Biochemist: A tyrosine stands out on the helical face of this target, a glutathione transferase from Aculeata. Here are the sequences, with a 63-residue minibinder as the starting design.

Target: MPLNIHDIRHKIAAFHYEEDEKVKTAKRKAAEETLPFILERLDQQVKENDGYFYDGTLSWADLTFVALLDYLNFMYKSDLIENYENLKLLEKKVLLLPKIKNWIERRPVSEF

Starting binder: SLKPLLRFLRLYIAIGEEMIDEEYKNGKITKEEAEKEKRQNKEYLLKYFSGDLKNEEKKEKKQ

Predicted complex (target, then binder):
């Protein structure tokens, strides 16, 4: 089953990049009303699949989610998944993988 | 600020490279194919997020 994570991205980006404060506030409120339903479903999916999105094992879906979550938290300006225990545990597992941790800690001097 | 967006893109690119390297190690693709896929994936992601990059740059410069 495809993850609806880009729907989450769209909702958050819509207010993050909105320059009119009145419209921005309205867009944030709309996002805050709909995001919990999506996040609760994703959290339950991880719980039901033994700590991963699919098949009880680490997959592309888990890695992609955690990568995109970093950007989502930046735009949201707080921890999007603060109240979703299973998503928090998944994030921690992925970020602590030796290869991922090493990649994050390397600082390419002149790369984008 | 561009730094958080760039950090995210580096992580996402790194994950893609790790998965492509695994395909090479498992004999599913050649080393040349793996290198090509890494370049194409990086180019795709930068294009896909180009709007976000422009918006974030504009937001950073504005104030």
């Amino acid at each position: 089953m495809p993850l609806n994570i880009h729907d989450i991205r769209h909702k958050i980006a819509a207010f993050h990049y909105e320059e009119d404060e009145k419209v921005k506030t309205a867009k944030r409120k709309a996002a805050e009303e709909t995001l919990p339903f999506i996040l609760e479903r994703l959290d339950q999916q991880v719980k039901e699949n033994d700590g991963y999105f699919y098949d009880g094992t680490l997959s592309w879906a888990d890695l992609t989610f955690v990568a995109l979550l970093d950007y989502l938290n930046f735009m949201y300006k707080s921890d999007l998944i603060e109240n979703y225990e299973n998503l928090k545990l998944l994030e921690k597992k992925v970020l602590l993988l030796p290869k991922i941790k090493n990649w994050i800690e390397r600082r390419p001097v002149s790369e984008f | 600020s561009l730094k958080p967006l760039l950090r995210f893109l580096r992580l996402y690119i790194a994950i893609g490279e790790e998965m492509i390297d695994e395909e090479y190690k498992n004999g599913k693709i050649t080393k040349e194919e793996a290198e090509k896929e890494k370049r194409q994936n990086k180019e795709y992601l930068l294009k896909y997020f180009s709007g976000d990059l422009k918006n974030e740059e504009k937001k950073e410069k504005k104030q």

Structural biologist: That is the target's Tyr71, where the binder's two helices both make contact. The structures and binding effects are all computed rather than measured, so they may be mistaken.

Biochemist: We compare each variant with the reference, the best design so far. Is predicted binding preserved, improved or reduced following Glu56His?

Structural biologist: Reduced. Glu56, in the binder's second helix, hydrogen-bonds to target His16 and Tyr17 and rests against Tyr17 and Phe74. With histidine, the binder has no reliable placement, so I can only infer that those hydrogen bonds matter.

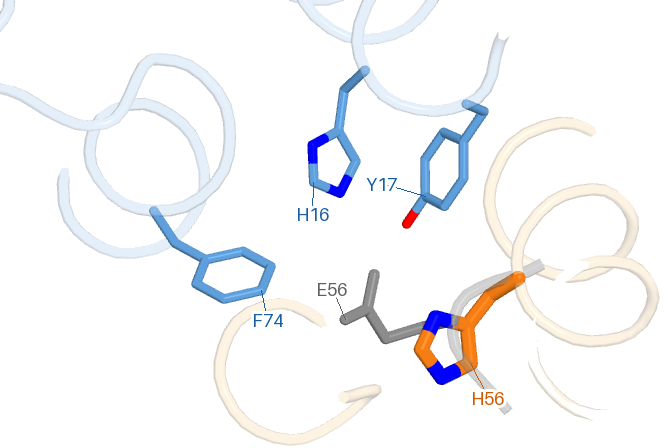
Glu56His is shown with target His16, Tyr17 and Phe74, with the old side chain gray, the new one orange and the target's residues blue. Each close-up shows one of several predicted models, with close polar atoms joined by dashes; only those that persist from model to model count as bonds in the text.

Biochemist: Lys59Leu, further along that helix: keep or toss, binding-wise?

Structural biologist: Either; predicted binding hardly moves, so the reference stays. Lysine lies against target His16, near the like charge of Lys24. Leucine removes that charge and leans on Tyr17 instead, apparently an even trade.

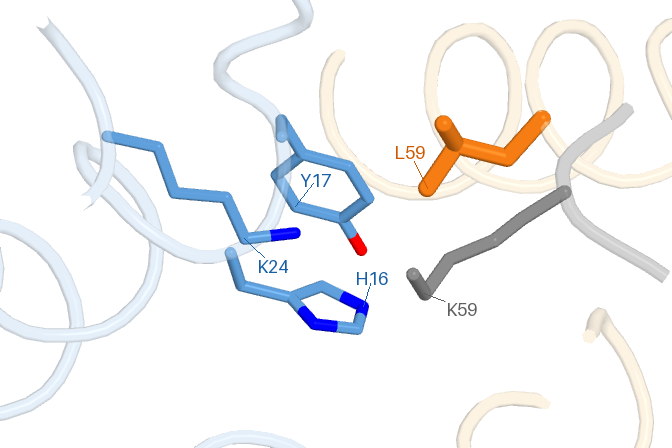
Lys59Leu is shown with target His16, Tyr17 and Lys24.

Biochemist: Is the interaction likely to be reinforced by Phe8Met/Glu17Val, in the first helix?

Structural biologist: Yes, likely reinforced, and this becomes the reference. Phe8 covers target Ala67, Leu68 and Tyr71; methionine keeps Leu68 and Tyr71, while binder Tyr12 picks up target Met1. Position 17 has no lasting contact before or after. A flexible chain may fit better than a ring, but valine could also contribute.

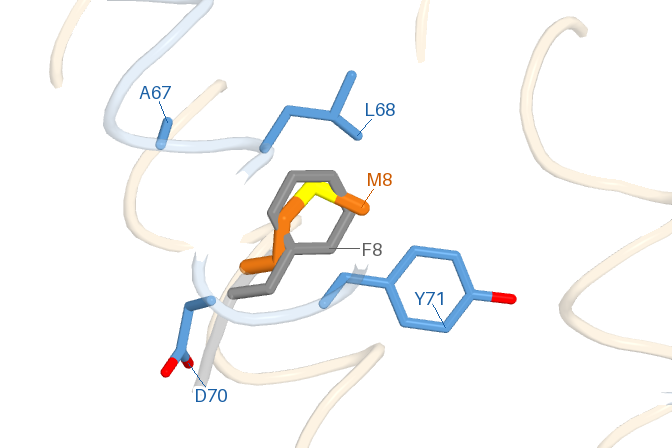
Phe8Met is shown with target Ala67, Leu68, Asp70 and Tyr71.

Biochemist: Is predicted binding better after Glu56Arg, or not?

Structural biologist: It's worse, so glutamate stays. Arginine still touches target Tyr17 and Phe74 and hydrogen-bonds to His16, but loses the bond to Tyr17. Together with the histidine result, that suggests a preference for a carboxylate, which can accept hydrogen bonds from both partners.

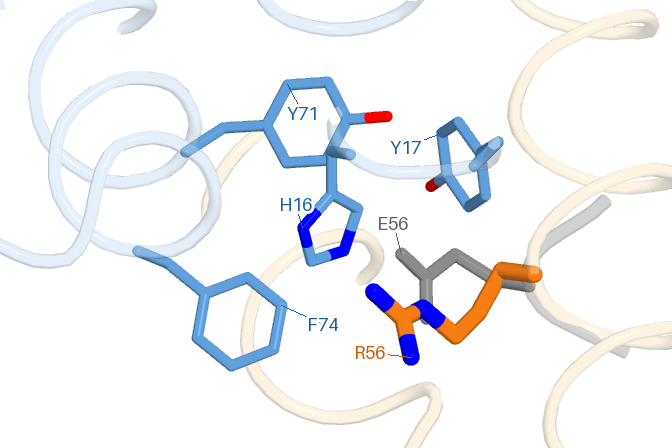
Glu56Arg is shown with target His16, Tyr17, Tyr71 and Phe74.

Biochemist: Does Lys25Ala improve modelled binding?

Structural biologist: No, it's roughly neutral and isn't adopted. Lys25, in the first helix, sits near target Lys99, while alanine makes no regular contact. Any repulsion between the lysines seems mild, perhaps because both can swing away.

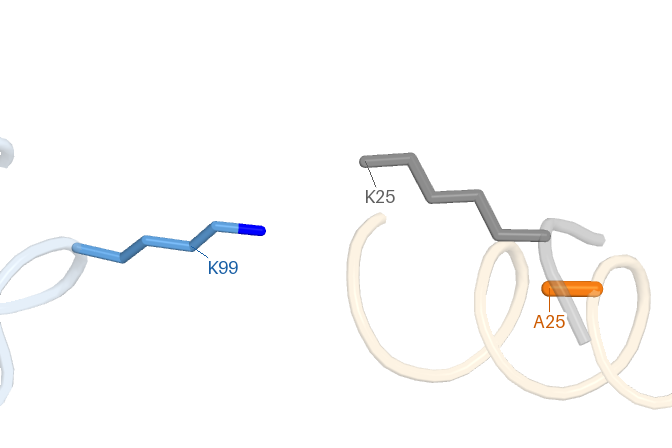
Lys25Ala is shown with target Lys99.

Biochemist: Following Arg7Gln/Asn55Leu, is binding expected to be preserved, improved or reduced?

Structural biologist: Preserved, leaving the reference unchanged. In the first helix, Arg7's salt bridge to target Asp70 gives way to glutamine resting on Arg107. Leu55 lies on target Tyr17 as asparagine does, and binder Lys62 adds packing against target Glu19. The Asp70 bridge looks dispensable, unless the other changes compensate.

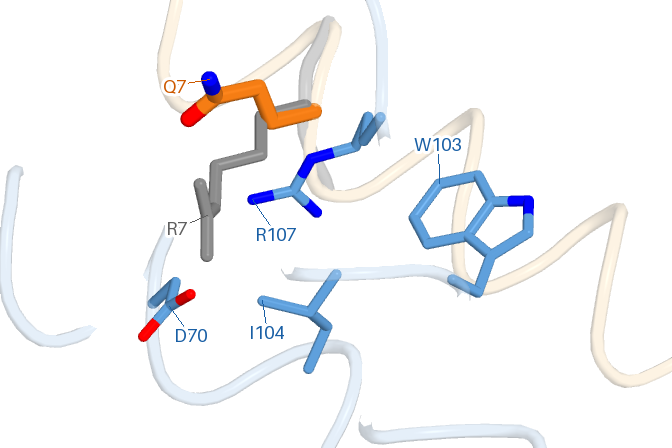
Arg7Gln is shown with target Asp70, Trp103, Ile104 and Arg107.

Biochemist: Keep or toss Pro4Val/Tyr48Glu?

Structural biologist: Either; the prediction is about level, and we carry neither forward. Valine, like proline, touches target Phe74. In the second helix, Tyr48 rests on target Met1 and Arg9 and hydrogen-bonds to His6 and Arg9; glutamate replaces all that with a salt bridge to Arg9. Binder Phe49 gains target His6, but binder Tyr12 leaves Met1 and Glu56 loses its bond to His16. Gains and losses may cancel.

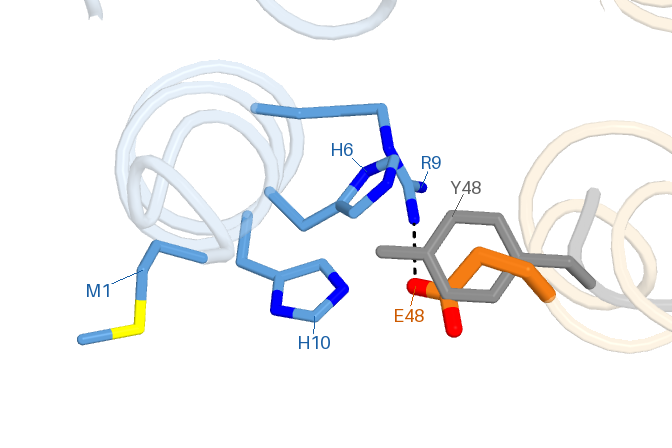
Tyr48Glu is shown with target Met1, His6, Arg9 and His10.

Biochemist: Is Ile15Leu likely to reinforce the interaction?

Structural biologist: Yes, it likely does, and it joins the reference. From the first helix, isoleucine touches target Leu63 and Ile100; leucine also reaches Ala67 and Val94. Branching farther from the backbone seems to fill this hydrophobic pocket better. Binder Arg7 gains target Phe112, binder Leu11 gains Leu95, and binder Tyr12 exchanges Met1 for a hydrogen bond to Thr64.

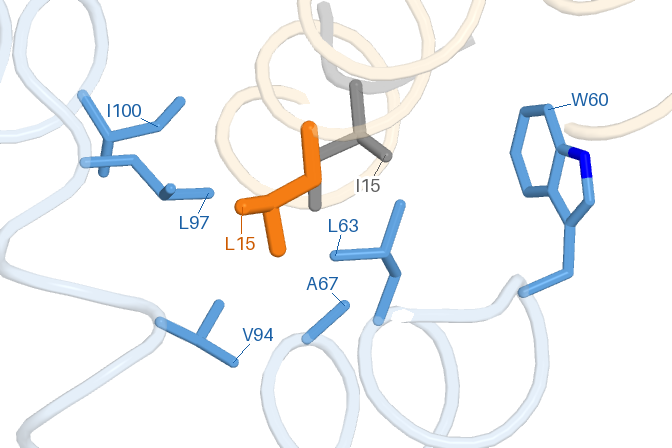
Ile15Leu is shown with target Trp60, Leu63, Ala67, Val94, Leu97 and Ile100.

Biochemist: After Tyr12Ser/Lys59Tyr, is modelled binding better, or not?

Structural biologist: It's far worse, so both are dropped. Tyr12 covers target Thr64 and Ala67 and hydrogen-bonds to Thr64, whereas serine only grazes Ala67. Binder Leu11 also loses target Leu95. Tyr59 keeps lysine's contacts with target His16 and Tyr17, without the charge near Lys24. I suspect the gap at position 12, though the mutations aren't separated.

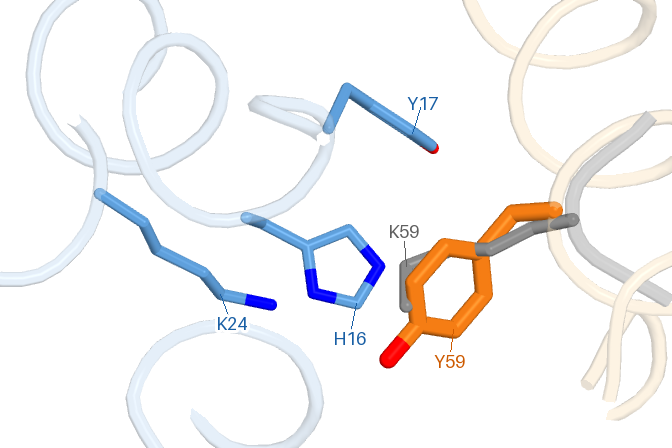
Lys59Tyr is shown with target His16, Tyr17 and Lys24.

Biochemist: Does Tyr48Glu alone improve predicted binding?

Structural biologist: Yes, and we have a new reference. Glutamate gives up tyrosine's hydrogen bonds to target His6 and Arg9, but still lies against both and forms a salt bridge with Arg9, plausibly the source of the gain. Binder Tyr44 and Phe49 now engage target His6, and binder Glu56 touches Phe74. The earlier neutral variant has Val4 and Ile15, and either could account for the difference.

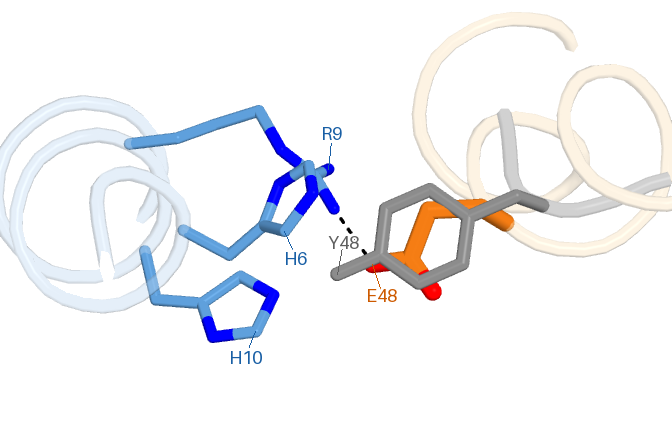
Tyr48Glu is shown with target His6, Arg9 and His10.

Biochemist: Is predicted binding preserved, improved or reduced with Pro4Asn/Leu15His?

Structural biologist: Greatly reduced, and the reference stands. Pro4 normally meets target Phe74, and Leu15 fills the pocket of Leu63, Ala67, Val94 and Ile100. This variant settles into no dependable pose. Burying a polar histidine there could be costly, but asparagine may share the blame.

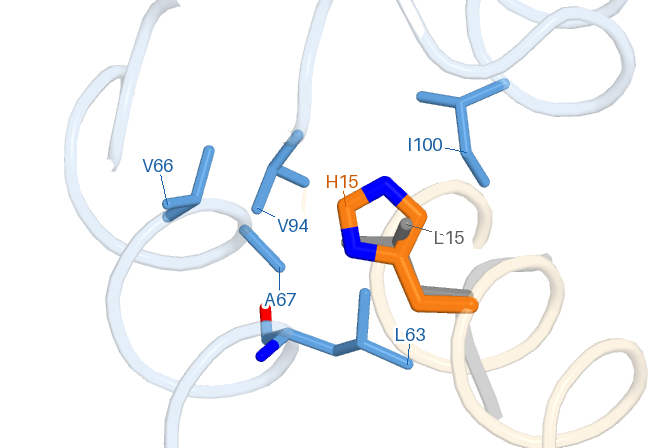
Leu15His is shown with target Leu63, Val66, Ala67, Val94 and Ile100.

Biochemist: Asn41His/Asn55Arg, both in the second helix: keep or toss?

Structural biologist: Keep; predicted binding improves, making this the reference. Position 41 touches target Trp60 and position 55 touches Tyr17, before and after, while binder Glu48 slips off target His6. Histidine and arginine can both stack on aromatic rings, but the contacts don't explain the gain or say which mutation supplies it.

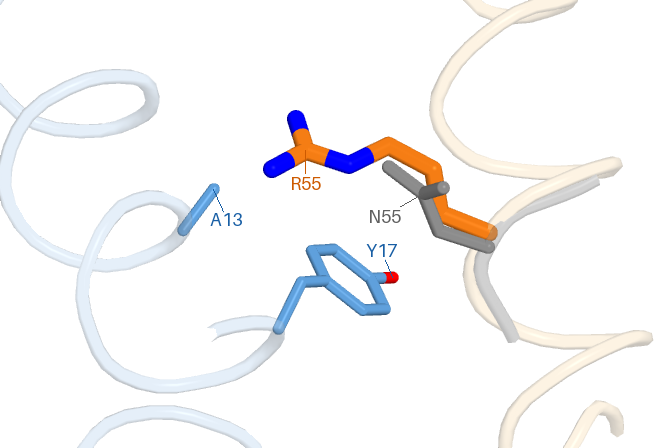
Asn55Arg is shown with target Ala13 and Tyr17.

Biochemist: Is the interaction likely to be reinforced by Glu48Lys/Phe49Ser?

Structural biologist: No, likely badly undermined, so we discard it. The salt bridge to target Arg9 goes, and lysine merely brushes His6 and Arg9. Phe49 covers target His6, Arg9 and Leu68, while serine scarcely reaches Arg9. Binder Asp52 also loses target Tyr71, and binder Glu56 loses Phe74. Reversed charge and lost bulk could each loosen this helix.

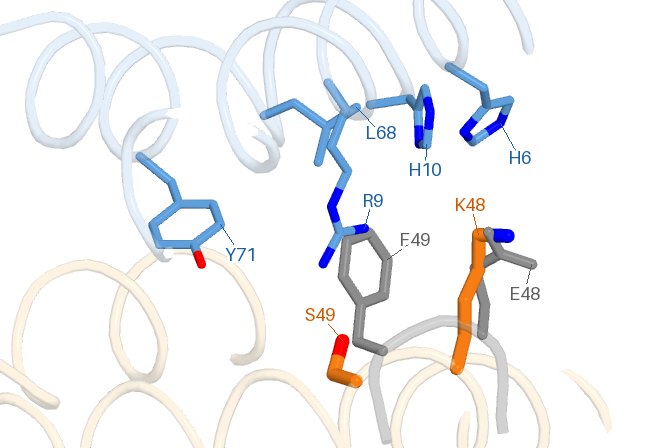
Glu48Lys/Phe49Ser is shown with target His6, Arg9, His10, Leu68 and Tyr71.

Biochemist: Is binding predicted to be better after Phe49Ile/Asp52Met, or not?

Structural biologist: It's much worse, and neither is kept. Isoleucine holds none of phenylalanine's contacts. Methionine still touches target Tyr71, but lacks aspartate's hydrogen bond to it and salt bridge to Arg9. Binder Glu48 loses its bridge too. Hydrophobicity alone seems a poor substitute for the ring and acid together.

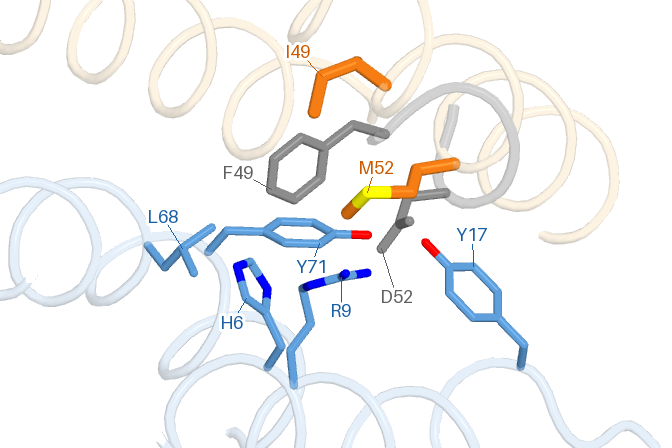
Phe49Ile/Asp52Met is shown with target His6, Arg9, Tyr17, Leu68 and Tyr71.

Biochemist: In the first helix, does Leu11Tyr improve binding?

Structural biologist: No, it makes predicted binding worse, so leucine stays. Leucine touches target Ala67, Leu95 and Trp103, and tyrosine adds Ile100 and Ile104. However, binder Arg10 loses target Phe112 and binder Leu15 loses Val94. The rigid ring may push its neighbors out of place.

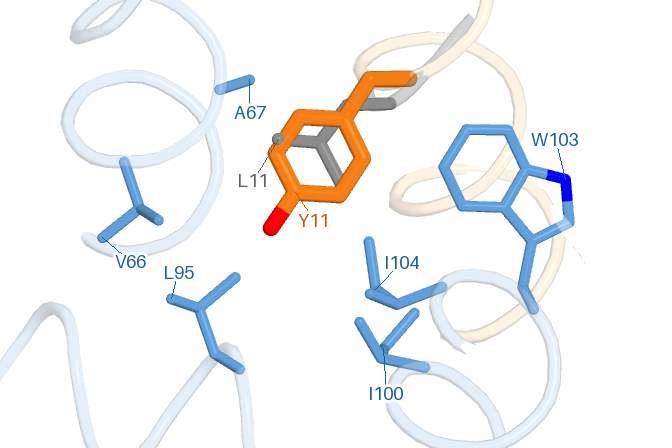
Leu11Tyr is shown with target Val66, Ala67, Leu95, Ile100, Trp103 and Ile104.

Biochemist: Following Leu15Val, is modelled binding preserved, improved or reduced?

Structural biologist: Reduced, so we retain leucine. Valine keeps target Leu63 and Ile100 but misses Ala67 and Val94, as isoleucine does, which suggests reach matters. Binder Leu6 and Arg10 come off target Phe112, and binder Leu11 off Leu95. New contacts from binder Glu18 to target Lys99, a salt bridge, and binder Phe49 to Tyr71 apparently don't compensate.

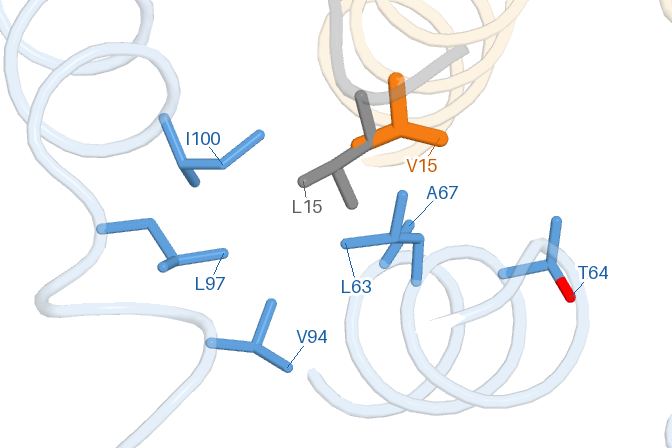
Leu15Val is shown with target Leu63, Thr64, Ala67, Val94, Leu97 and Ile100.

Biochemist: Leu11Lys: keep or toss, binding-wise?

Structural biologist: Either; binding is predicted to be about the same, and the reference stays. Lysine gives up target Ala67 and Trp103, keeps Leu95 and forms a salt bridge with Asp70. Unlike tyrosine, its slender chain can probably bend to fit, with the charge pairing offsetting lost packing.

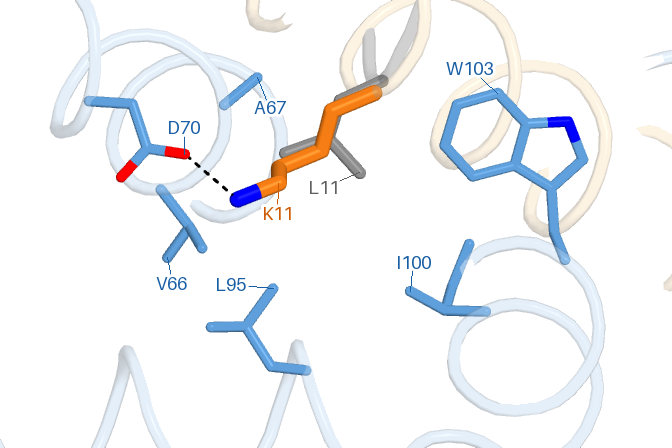
Leu11Lys is shown with target Val66, Ala67, Asp70, Leu95, Ile100 and Trp103.

Biochemist: Is Met19Leu likely to reinforce the interaction?

Structural biologist: No, it likely leaves it as is, so methionine remains. This first-helix position keeps target Trp60 and Leu63 but loses Ser59, and binder Glu18 leaves target Ile100. Either hydrophobic side chain seems to cover what matters.

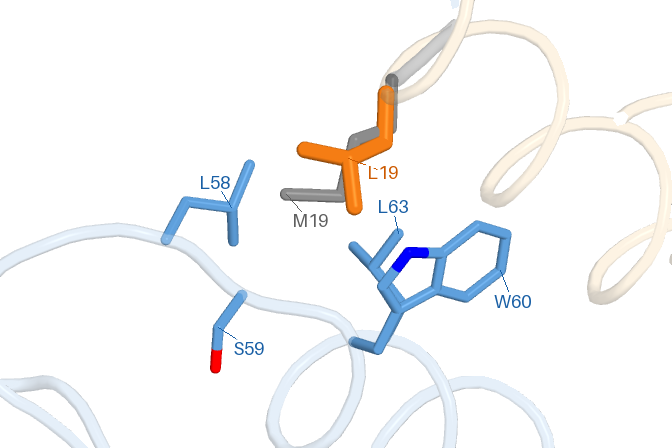
Met19Leu is shown with target Leu58, Ser59, Trp60 and Leu63.

Biochemist: Is predicted binding better after Met8Gln/Glu60Asp, or not?

Structural biologist: It's far worse, and we drop both. Glutamine touches target Leu68 and Tyr71 just as methionine does, and binder position 60 has no persistent contact either way. Binder Asp52 stops packing against target Tyr71, and binder Glu56 against Phe74. A polar amide may suit that hydrophobic patch poorly, though aspartate could also weaken the second helix.

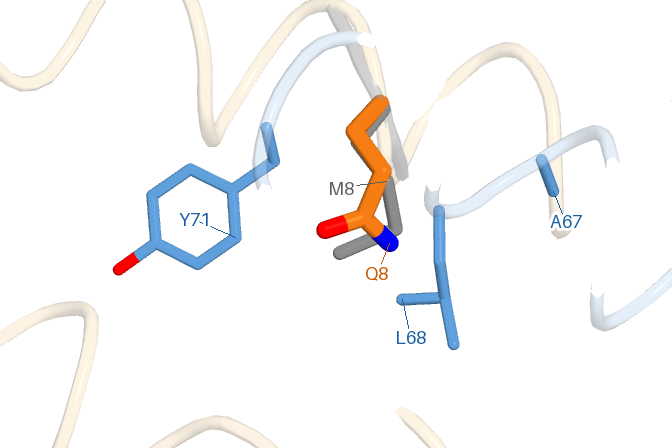
Met8Gln is shown with target Ala67, Leu68 and Tyr71.

Biochemist: Which design comes out best overall?

Structural biologist: The one carrying Phe8Met/Ile15Leu/Glu17Val/Asn41His/Tyr48Glu/Asn55Arg. It is predicted to bind far better than the starting design, with a confidently modelled interface.

Final binder: SLKPLLRMLRLYIALGVEMIDEEYKNGKITKEEAEKEKRQHKEYLLKEFSGDLKREEKKEKKQ

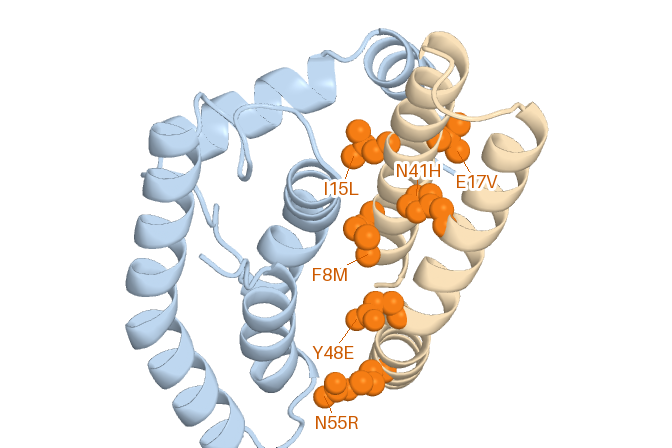
The whole final complex is shown with the target pale blue, the binder pale orange and the side chains that differ from the start as orange spheres.

Biochemist: So what does this target want from a binder?

Structural biologist: On the first helix, the predictions favor well-fitted hydrophobic side chains. Leucine at 15 fills the pocket of target Leu63, Ala67, Val94 and Ile100 better than isoleucine or valine. Position 11 accepts leucine or lysine, and 19 methionine or leucine. On evidence from paired mutations, they also favor Met8 against target Leu68 and Tyr71, and Tyr12 against Thr64.

On the second helix, they favor acids: binder Glu48 and Asp52 at target Arg9, with binder Phe49 alongside, and binder Glu56 at target His16 and Tyr17. His41 and Arg55 are favored as a pair, while removing the binder's charge at 25 or 59 brings no clear gain.

They argue against tyrosine at 11 and histidine or arginine at 56. With less certainty about individual mutations, they also disfavor polar replacements at 8 and 15, shrinking Tyr12 or Phe49, and removing the acids that face target Arg9.